Nanobody variants against a PadR family transcriptional regulator

A tryptophan, set on a helix among leucines and acidic side chains, is the most distinctive residue of this site on a PadR family transcriptional regulator from Actinomycetes. The binder was a 125-residue nanobody. All structures and outcomes here were predicted by computation, and none was checked by experiment.

Target sequence: MKRALLPYLVLRQLQEEPAHGYLILARLEQLGVHGVKSGTLYPLLRSMEENGEVTSHWQTADSGPARKVFQLSDQGIAAIELLTEWFSDLDFTEQDEERA

Starting nanobody: QVQLVESGGGLVQAGGSLRLSCAASGFTDSLVIMAWFRRAPGKEREFVAAINVKRGSANYADSVKGRFTISRDHAKNTVSLQMNSLRPEDTAVYYCAAISPERVPGLFLYNFEYWGQGTRVTVSA

Modelled complex:
């Protein structure tokens, strides 16, 4: 369940604030989505960027290496909202069956 | 076998209005989301608006919010984009796009599955 929602969870985090990949990994662990590694996350972010849902920029620093920071595009915001509606329809059906 | 056909493009003066239509044929009952994208000369494709086909809820790019309205016609499997207060920067080829429920769990976020051939909109100063 949680792994099937990985793209949605990543977009939700970027809706809260722009983030570099390491921060995204740490927050997925905090949400109870375990075992997501950079080898899974970065190809997903690259696909989202290629598809136009996410954009990125290099954040310069006074010291240390620059970091690639990801943020939502307008298409990404639309994707989150439409997916949330889709999941709500699915959740509503499951909730009705569980309540019965 | 799903086909999307755009119409309604043309030349319009700044401040004017234009209405685009996208007719879907084939397995249209399986479509979940329909959207408009645009591509201006020398630029990358840009998201414009999207609509949940079942619910009718809509989302817009910030650059068009308040000026453009996406809507649906259930009976005709048609999605329209009403474009008001047009500006020269709205000049582009506008593409209709759609996604089906078969793609939603794993692929929905990566690609719109079906695309039209585009309709040209030119807004003169």
């Amino acid at each position: 369940m949680k792994r099937a929602l990985l793209p949605y969870l990543v977009l939700r985090q970027l809706q809260e604030e722009p983030a570099h990949g390491y921060l995204i990994l740490a927050r997925l662990e905090q949400l109870g989505v375990h075992g997501v590694k950079s080898g899974t996350l970065y190809p997903l972010l690259r696909s989202m960027e290629e598809n136009g849902e996410v954009t990125s920029h290099w954040q310069t620093a006074d010291s240390g290496p620059a970091r690639k920071v990801f943020q939502l595009s307008d298409q990404g915001i639309a994707a989150i909202e439409l997916l949330t509606e889709w999941f709500s329809d699915l959740d509503f059906t499951e909730q009705d069956e569980e309540r019965a | 076998q799903v086909q999307l056909v755009e119409s309604g493009g043309g030349l319009v003066q700044a401040g004017g209005s234009l209405r685009l239509s996208c007719a879907a044929s084939g397995f249209t009952d399986s479509l979940v989301i329909m959207a408009w994208f645009r591509r201006a000369p020398g630029k990358e494709r840009e998201f414009v608006a999207a609509i949940n086909v079942k619910r009718g809820s809509a989302n817009y790019a910030d650059s068009v919010k308040g000026r453009f309205t996406i809507s649906r016609d259930h009976a005709k499997n048609t999605v329209s984009l009403q474009m008001n207060s047009l500006r020269p920067e709205d000049t582009a080829v506008y593409y209709c796009a759609a996604i089906s429920p078969e793609r939603v769990p794993g692929l929905f976020l990566y690609n719109f599955e079906y695309w039209g051939q585009g309709t040209r909109v030119t807004v003169s100063a």

Numbering is sequential along each chain and follows no antibody scheme. In the starting model, binder Val32 (CDR1), Val104 and Pro105 (CDR3) lay against target Trp86, while binder Ile33 and Leu109 met target Leu82 and Leu83, respectively. CDR2 made polar contacts with target Glu81, Glu85 and Asp89. Each variant was made from the running best, initially this design, and compared with it.

1. Together, I51Y and R55N in CDR2 and F108N in CDR3 were predicted to be damaging. Binder Arg55 had formed a salt bridge with target Asp89, whereas Ile51 and Phe108 had only grazed the target. The variant could not be placed reliably, so the loss of the charge pair is just a plausible cause.

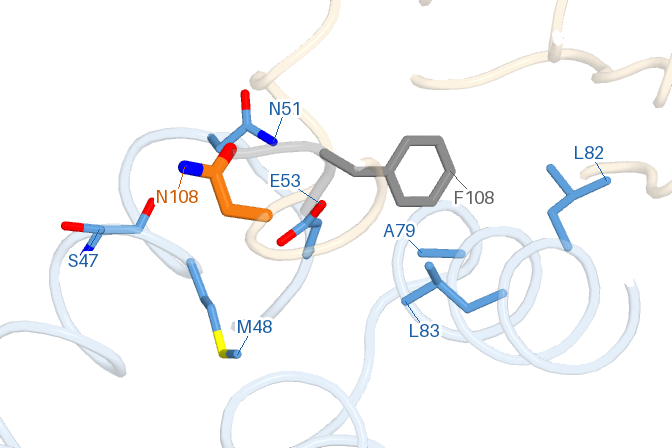
F108N laid onto the earlier design's pose near target Glu53 and Leu83, with the old side chain gray, the new one orange and target residues blue. Throughout, dashed lines are the polar contacts of just the one model drawn; the discussion ignores those that don't recur across predictions.

2. L109I in CDR3 was predicted to be tolerated, but brought no gain and was not kept. The leucine had rested against target Leu83. Isoleucine has the same size and hydrophobic character, which may explain the result, although its own contacts were uncertain.

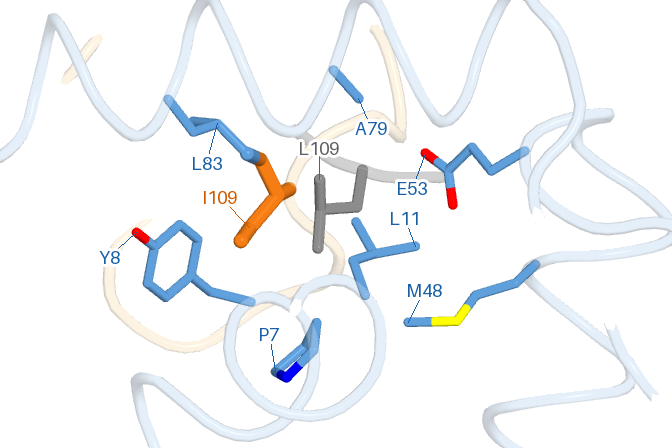
L109I with target Leu11, Met48 and Leu83.

3. F108V in CDR3 left predicted affinity about the same, and the starting design remained the running best. The ring had only brushed target Glu53 and Leu83, so there may have been little to lose. No dependable model showed where the valine sat.

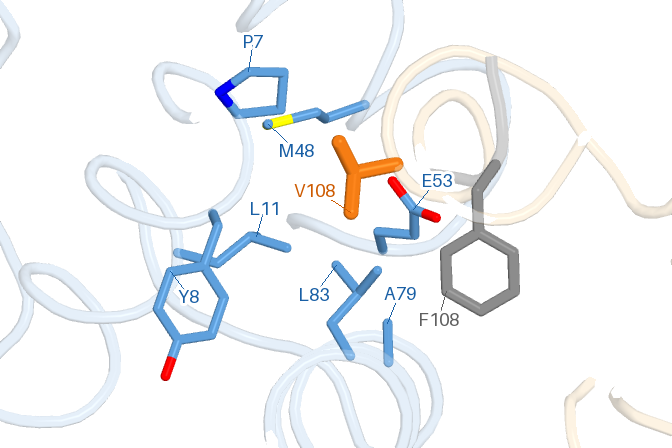
F108V laid onto the earlier design's pose, near target Glu53, Ala79 and Leu83.

4. Predicted affinity was lower with S57N in CDR2. The serine had hydrogen-bonded to target Glu85. Asparagine can also donate a hydrogen bond, but its longer side chain may have suited the spacing poorly; the variant's placement was too uncertain to tell.

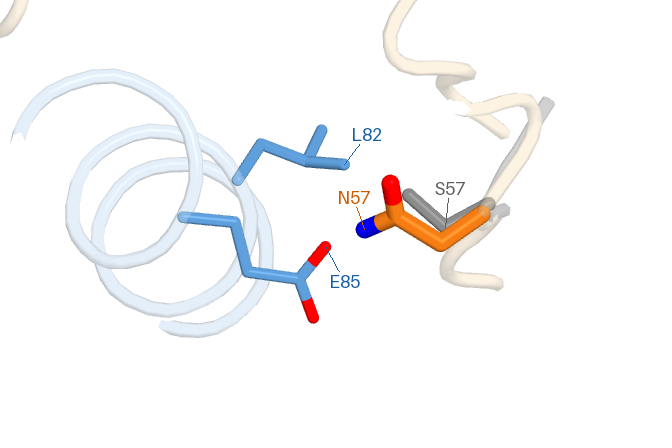
S57N beside target Leu82 and Glu85.

5. Combining I51F in CDR2 with V104D and L109Y in CDR3 gave a predicted loss. Binder Val104 had lain against target Trp86 and Leu109 against target Leu83, while Ile51 had made little contact. A carboxylate beside the indole could be costly, but with three mutations and no reliable complex, the cause stayed open.

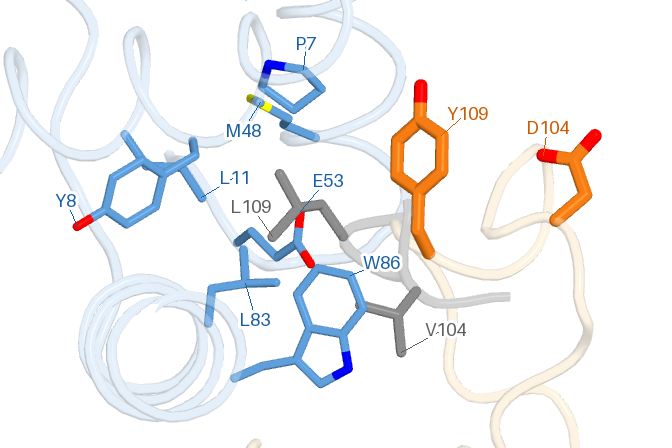
L109Y and V104D laid onto the earlier design's pose, near target Leu83 and Trp86.

6. I33L, N52H and F112Y, one in each CDR, were predicted to be damaging. Binder Ile33 had contacted target Leu82, Asn52 had hydrogen-bonded to target Glu85, and Phe112 had lacked a consistent partner. The new contacts were unresolved, though reshaping either of the first two side chains could have disturbed the fit against the helix.

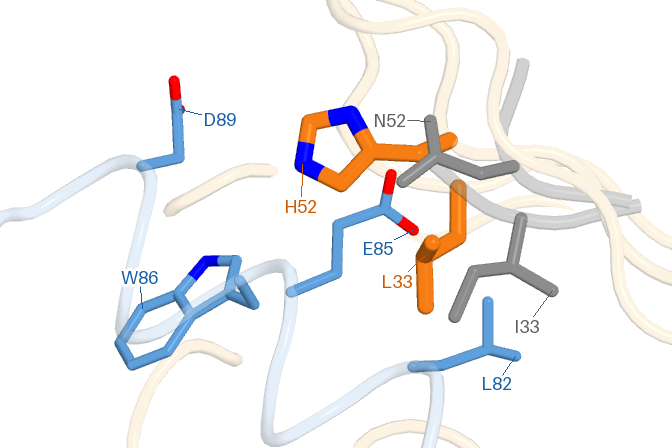
N52H and I33L with target Leu82, Glu85 and Trp86.

7. I33A in CDR1 produced a large predicted gain and became the running best. Alanine still touched target Leu82, as isoleucine had, and binder Asn52 now reached that leucine too. The branched side chain had probably been too bulky, and trimming it to a methyl group may have let the neighbouring loop settle against the helix.

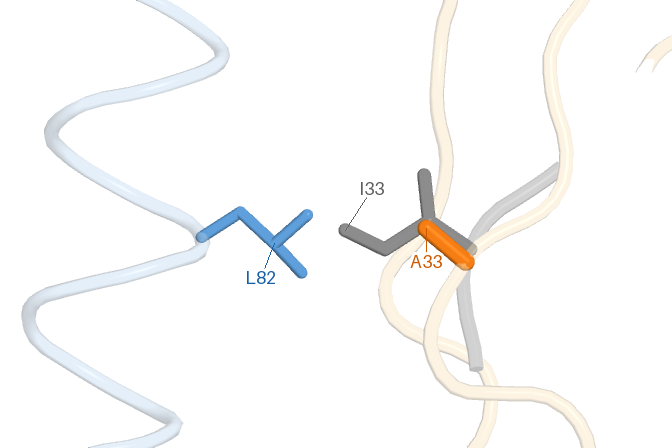
I33A next to target Leu82.

8. With K54R and S57R in CDR2 and F112L in CDR3, predicted affinity was far lower. In the running best, binder Lys54 lay against target Asp89, Ser57 hydrogen-bonded to target Glu85, and Phe112 skimmed target Gln75. Arginine complements this acidic surface in charge but may have been too long at position 57. No trustworthy arrangement emerged to check that inference.

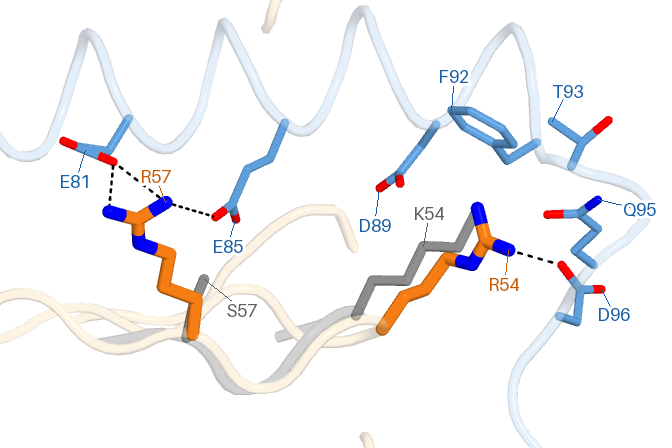
K54R and S57R with target Glu81, Glu85 and Asp89.

9. N52R in CDR2, with V104L and L107Y in CDR3, led to a predicted loss. Binder Arg52 formed a salt bridge with target Glu81, and Arg55 gained one with target Glu85, but the hydrogen bonds from binder positions 52 and 57 to Glu85 disappeared. In CDR3, Leu104 stayed on target Trp86, Tyr110 gained contact with target Leu82, and position 107 lost its faint contacts. The added salt bridges may have been a poor exchange for the hydrogen bonds.

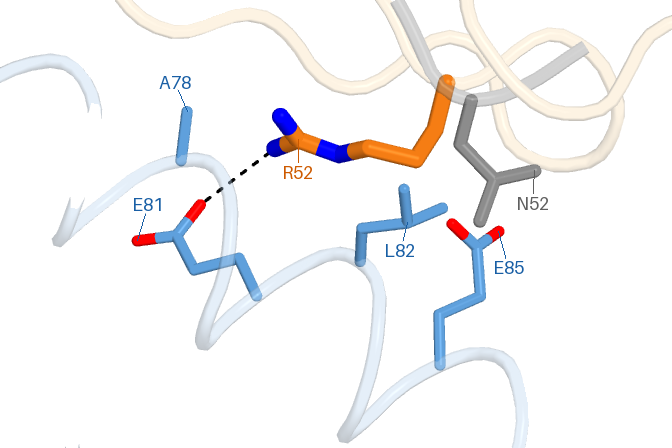
N52R among target Glu81, Leu82 and Glu85.

10. A33L, N59Y and L107F, spread over the three CDRs, were predicted to be severely damaging. Binder Ala33 had sat against target Leu82 and Asn59 against target Ala78 and Glu81, while Leu107 had been peripheral. The variant had no credible placement. Renewed crowding at position 33 would agree with variant 7, although the mutations were not separated here.

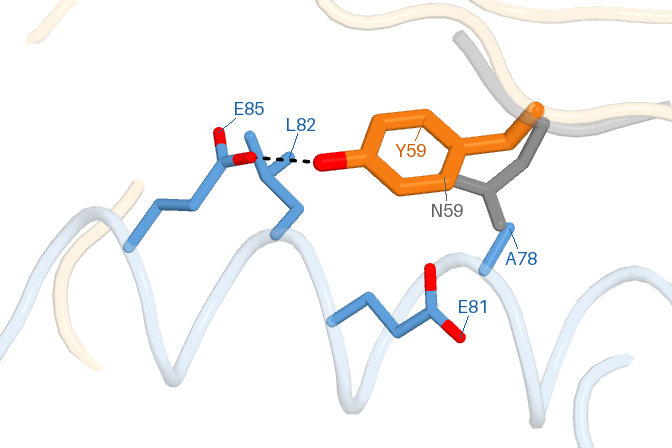
N59Y with target Ala78, Glu81, Leu82 and Glu85.

11. The CDR3 mutations P105L, G106A and Y110F were predicted to be advantageous, and all were carried forward. Binder Tyr110 had only grazed target Asn51, whereas Phe110 lay on target Ala79, Leu82 and Leu83, a nonpolar patch that plausibly suits a ring without a hydroxyl. Leu105 reached target Trp86, which Pro105 had no longer touched steadily, and binder Phe108 gained target Ala4 and Leu5. Position 106 had no lasting contact before or after. The credit belongs to the set as a whole.

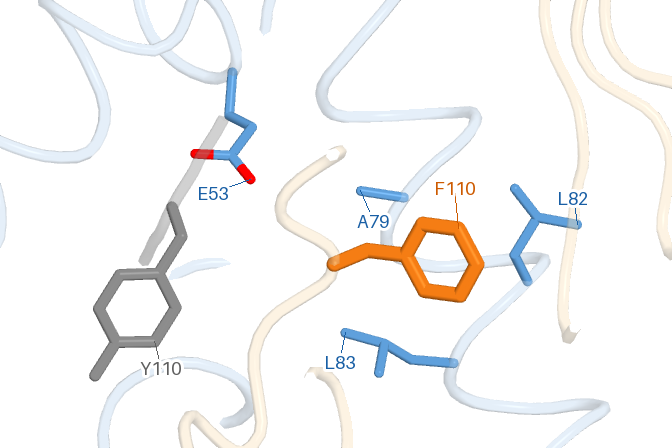
Y110F near target Ala79, Leu82 and Leu83, with the old binder laid onto the new pose.

12. Predicted affinity was lower after V104A, L105P and F110R in CDR3. Binder positions 104 and 105 both stayed in contact with target Trp86. Arg110, however, left the nonpolar patch, making a hydrogen bond to target Ser47 and a backbone hydrogen bond to target Asn51. These polar contacts probably did not repay the lost hydrophobic packing.

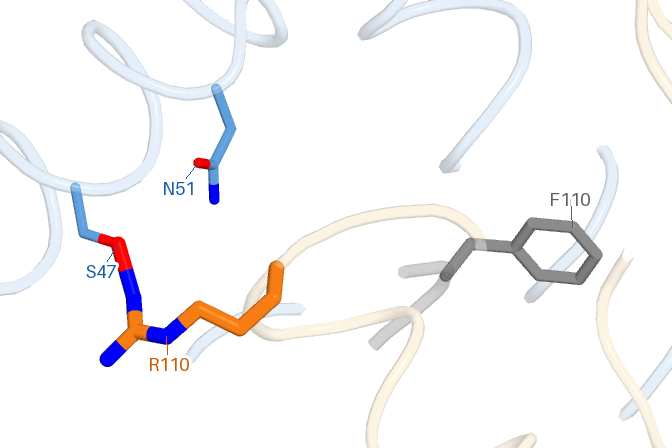
F110R near target Ser47 and Asn51, with the old binder laid onto the new pose.

13. S57H in CDR2, plus V104I and F108V in CDR3, gave a predicted loss. Binder His57 kept the hydrogen bond to target Glu85, and Ile104 touched target Leu83 as well as Trp86. Val108 lost the ring's contacts with target Ala4, Leu5 and Phe87. This is a likely contributor, and F108V may have been tolerated in variant 3 because the ring had not yet engaged those residues.

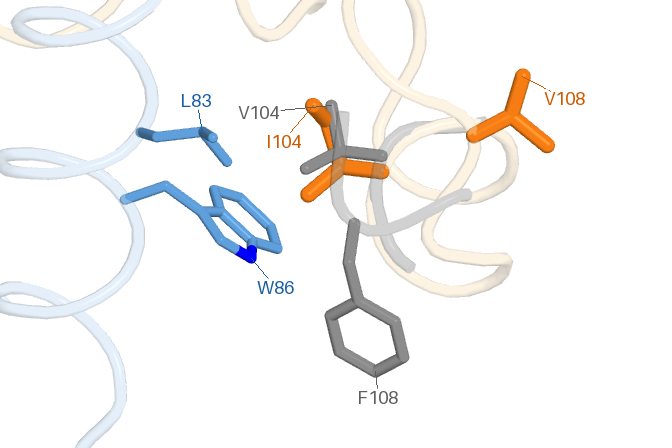
F108V and V104I with target Leu83 and Trp86, the old binder laid onto the new pose.

14. On its own, P101L in CDR3 was predicted to be damaging. Leucine rested against target Trp86, which proline had scarcely reached, so the contacts do not explain the result. Proline's restricted backbone may have helped to shape the loop.

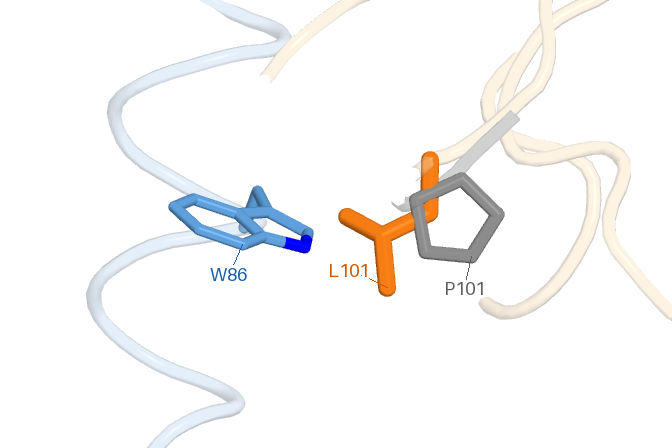
P101L beside target Trp86.

15. N59Y in CDR2, with L105A and F110L in CDR3, brought a predicted gain and became the running best. Binder Tyr59 kept asparagine's contacts with target Ala78 and Glu81, extended to Leu82 and Glu85, and hydrogen-bonded to the latter. The smaller Ala105 and Leu110 retained their predecessors' partners. Tyrosine's ring and hydroxyl seem well matched to this mixed nonpolar and acidic surface, though its effect was not isolated. Its presence in variant 10 suggests that the predicted loss there depended on the accompanying residues.

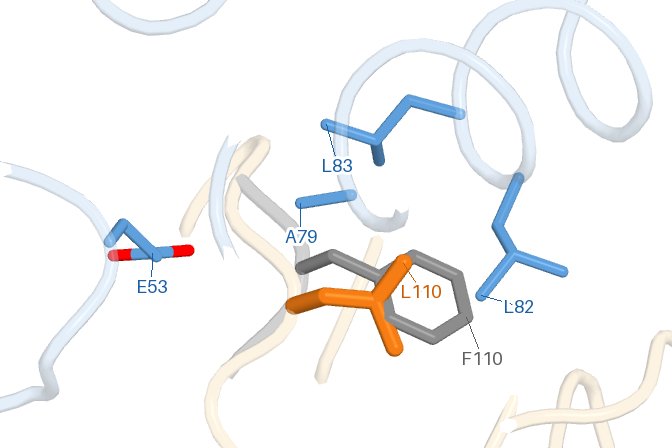
F110L with target Ala79, Leu82 and Leu83.

16. V32F in CDR1 was predicted to be neutral and was not adopted. Phenylalanine preserved valine's contact with target Trp86 and added one with Leu82. The position apparently had room for a larger hydrophobic group without benefiting from it.

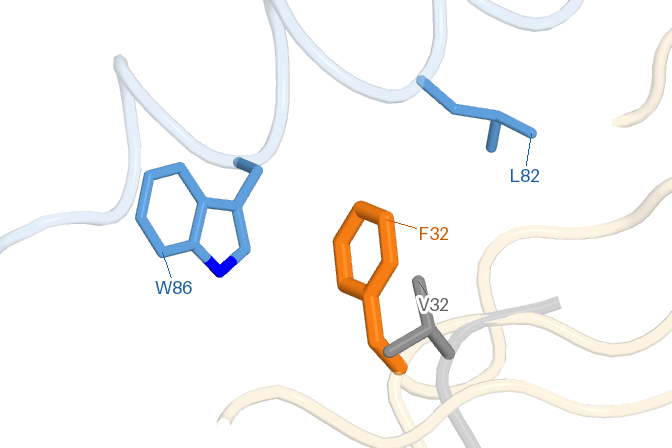
V32F with target Leu82 and Trp86.

17. V32S, S57K and N111Q, one per CDR, lowered predicted affinity. Binder Ser32 kept little of valine's contact with target Trp86, and Lys57 lay against target Glu85 without serine's hydrogen bond. Gln111 hydrogen-bonded to target Ser47 and met Asn51 more fully than asparagine had, which seemingly did not offset those losses.

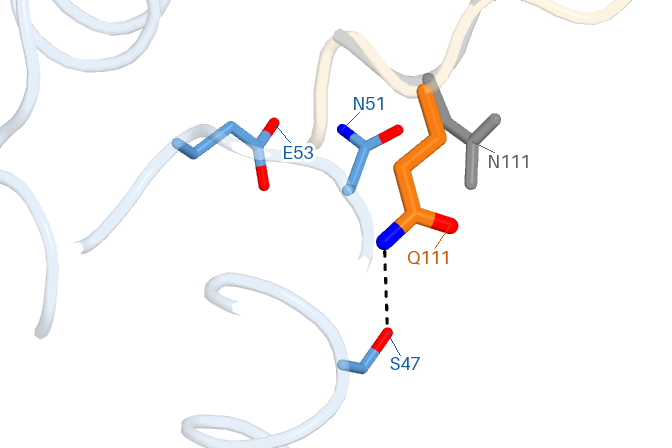
N111Q near target Ser47, Asn51 and Glu53.

18. N52W in CDR2, with F108M and N111L in CDR3, resulted in a large predicted loss. Binder Trp52 spread over target Leu82, Glu85, Trp86 and Asp89 but lacked asparagine's hydrogen bond to Glu85. Met108 kept target Phe87 while losing Ala4 and Leu5, and Leu111 settled against target Asn51. Binder Arg55 and Tyr59 also lost packing against target Glu85, as did Asp62 against target Asp74, suggesting that the bulky indole displaced its neighbours.

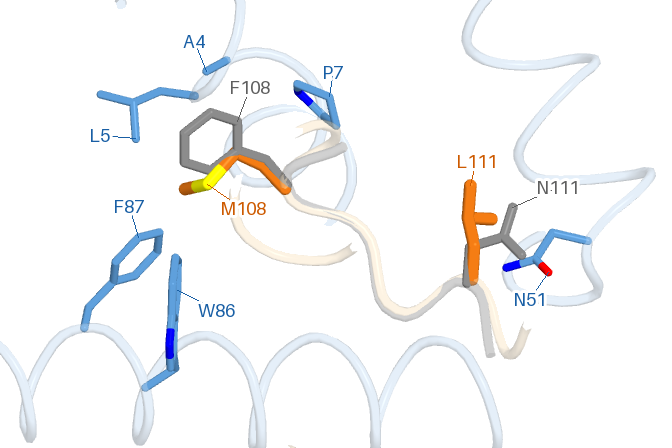
F108M and N111L with target Ala4, Leu5, Asn51 and Phe87.

The best design overall was variant 15, which differed from the start by I33A, N59Y, P105A, G106A and Y110L. Its predicted affinity was far higher than that of the start, and its interface was modelled with confidence.

Final nanobody: QVQLVESGGGLVQAGGSLRLSCAASGFTDSLVAMAWFRRAPGKEREFVAAINVKRGSAYYADSVKGRFTISRDHAKNTVSLQMNSLRPEDTAVYYCAAISPERVAALFLLNFEYWGQGTRVTVSA

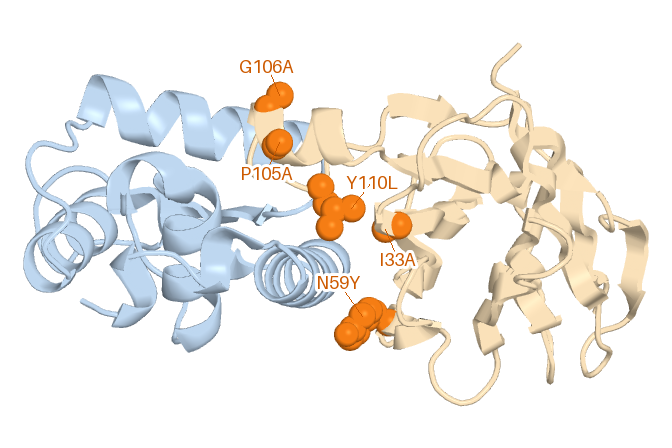
The whole final complex, with the target pale blue, the binder pale orange and the side chains that differ from the start as orange spheres.

The predictions favor a binder that covers the target's nonpolar surface with side chains of suitable size. The clearest preference, isolated by a single mutation, is for a small alanine at binder position 33 against target Leu82. Combined mutations support leucine or phenylalanine at 110 on target Ala79, Leu82 and Leu83, phenylalanine at 108 on target Ala4, Leu5 and Phe87, and nonpolar residues at 32, 104 and 105 around target Trp86. In the final model, binder Leu109 also met target Pro7, Leu11 and Met48, and framework Phe37 and Phe47 covered target Gln75.

Along the acidic edge, the predictions favor neutral hydrogen-bond donors to target Glu85, namely binder Asn52, Ser57 and Tyr59, with Arg55 paired to target Asp89. They disfavor asparagine at 57 and leucine in place of Pro101. With less certainty, because the mutations came in groups, they also disfavor bulky or positively charged residues at 52 and 57, and polar or charged ones at 32, 104 and 110. Added contacts alone were no guarantee of higher predicted affinity.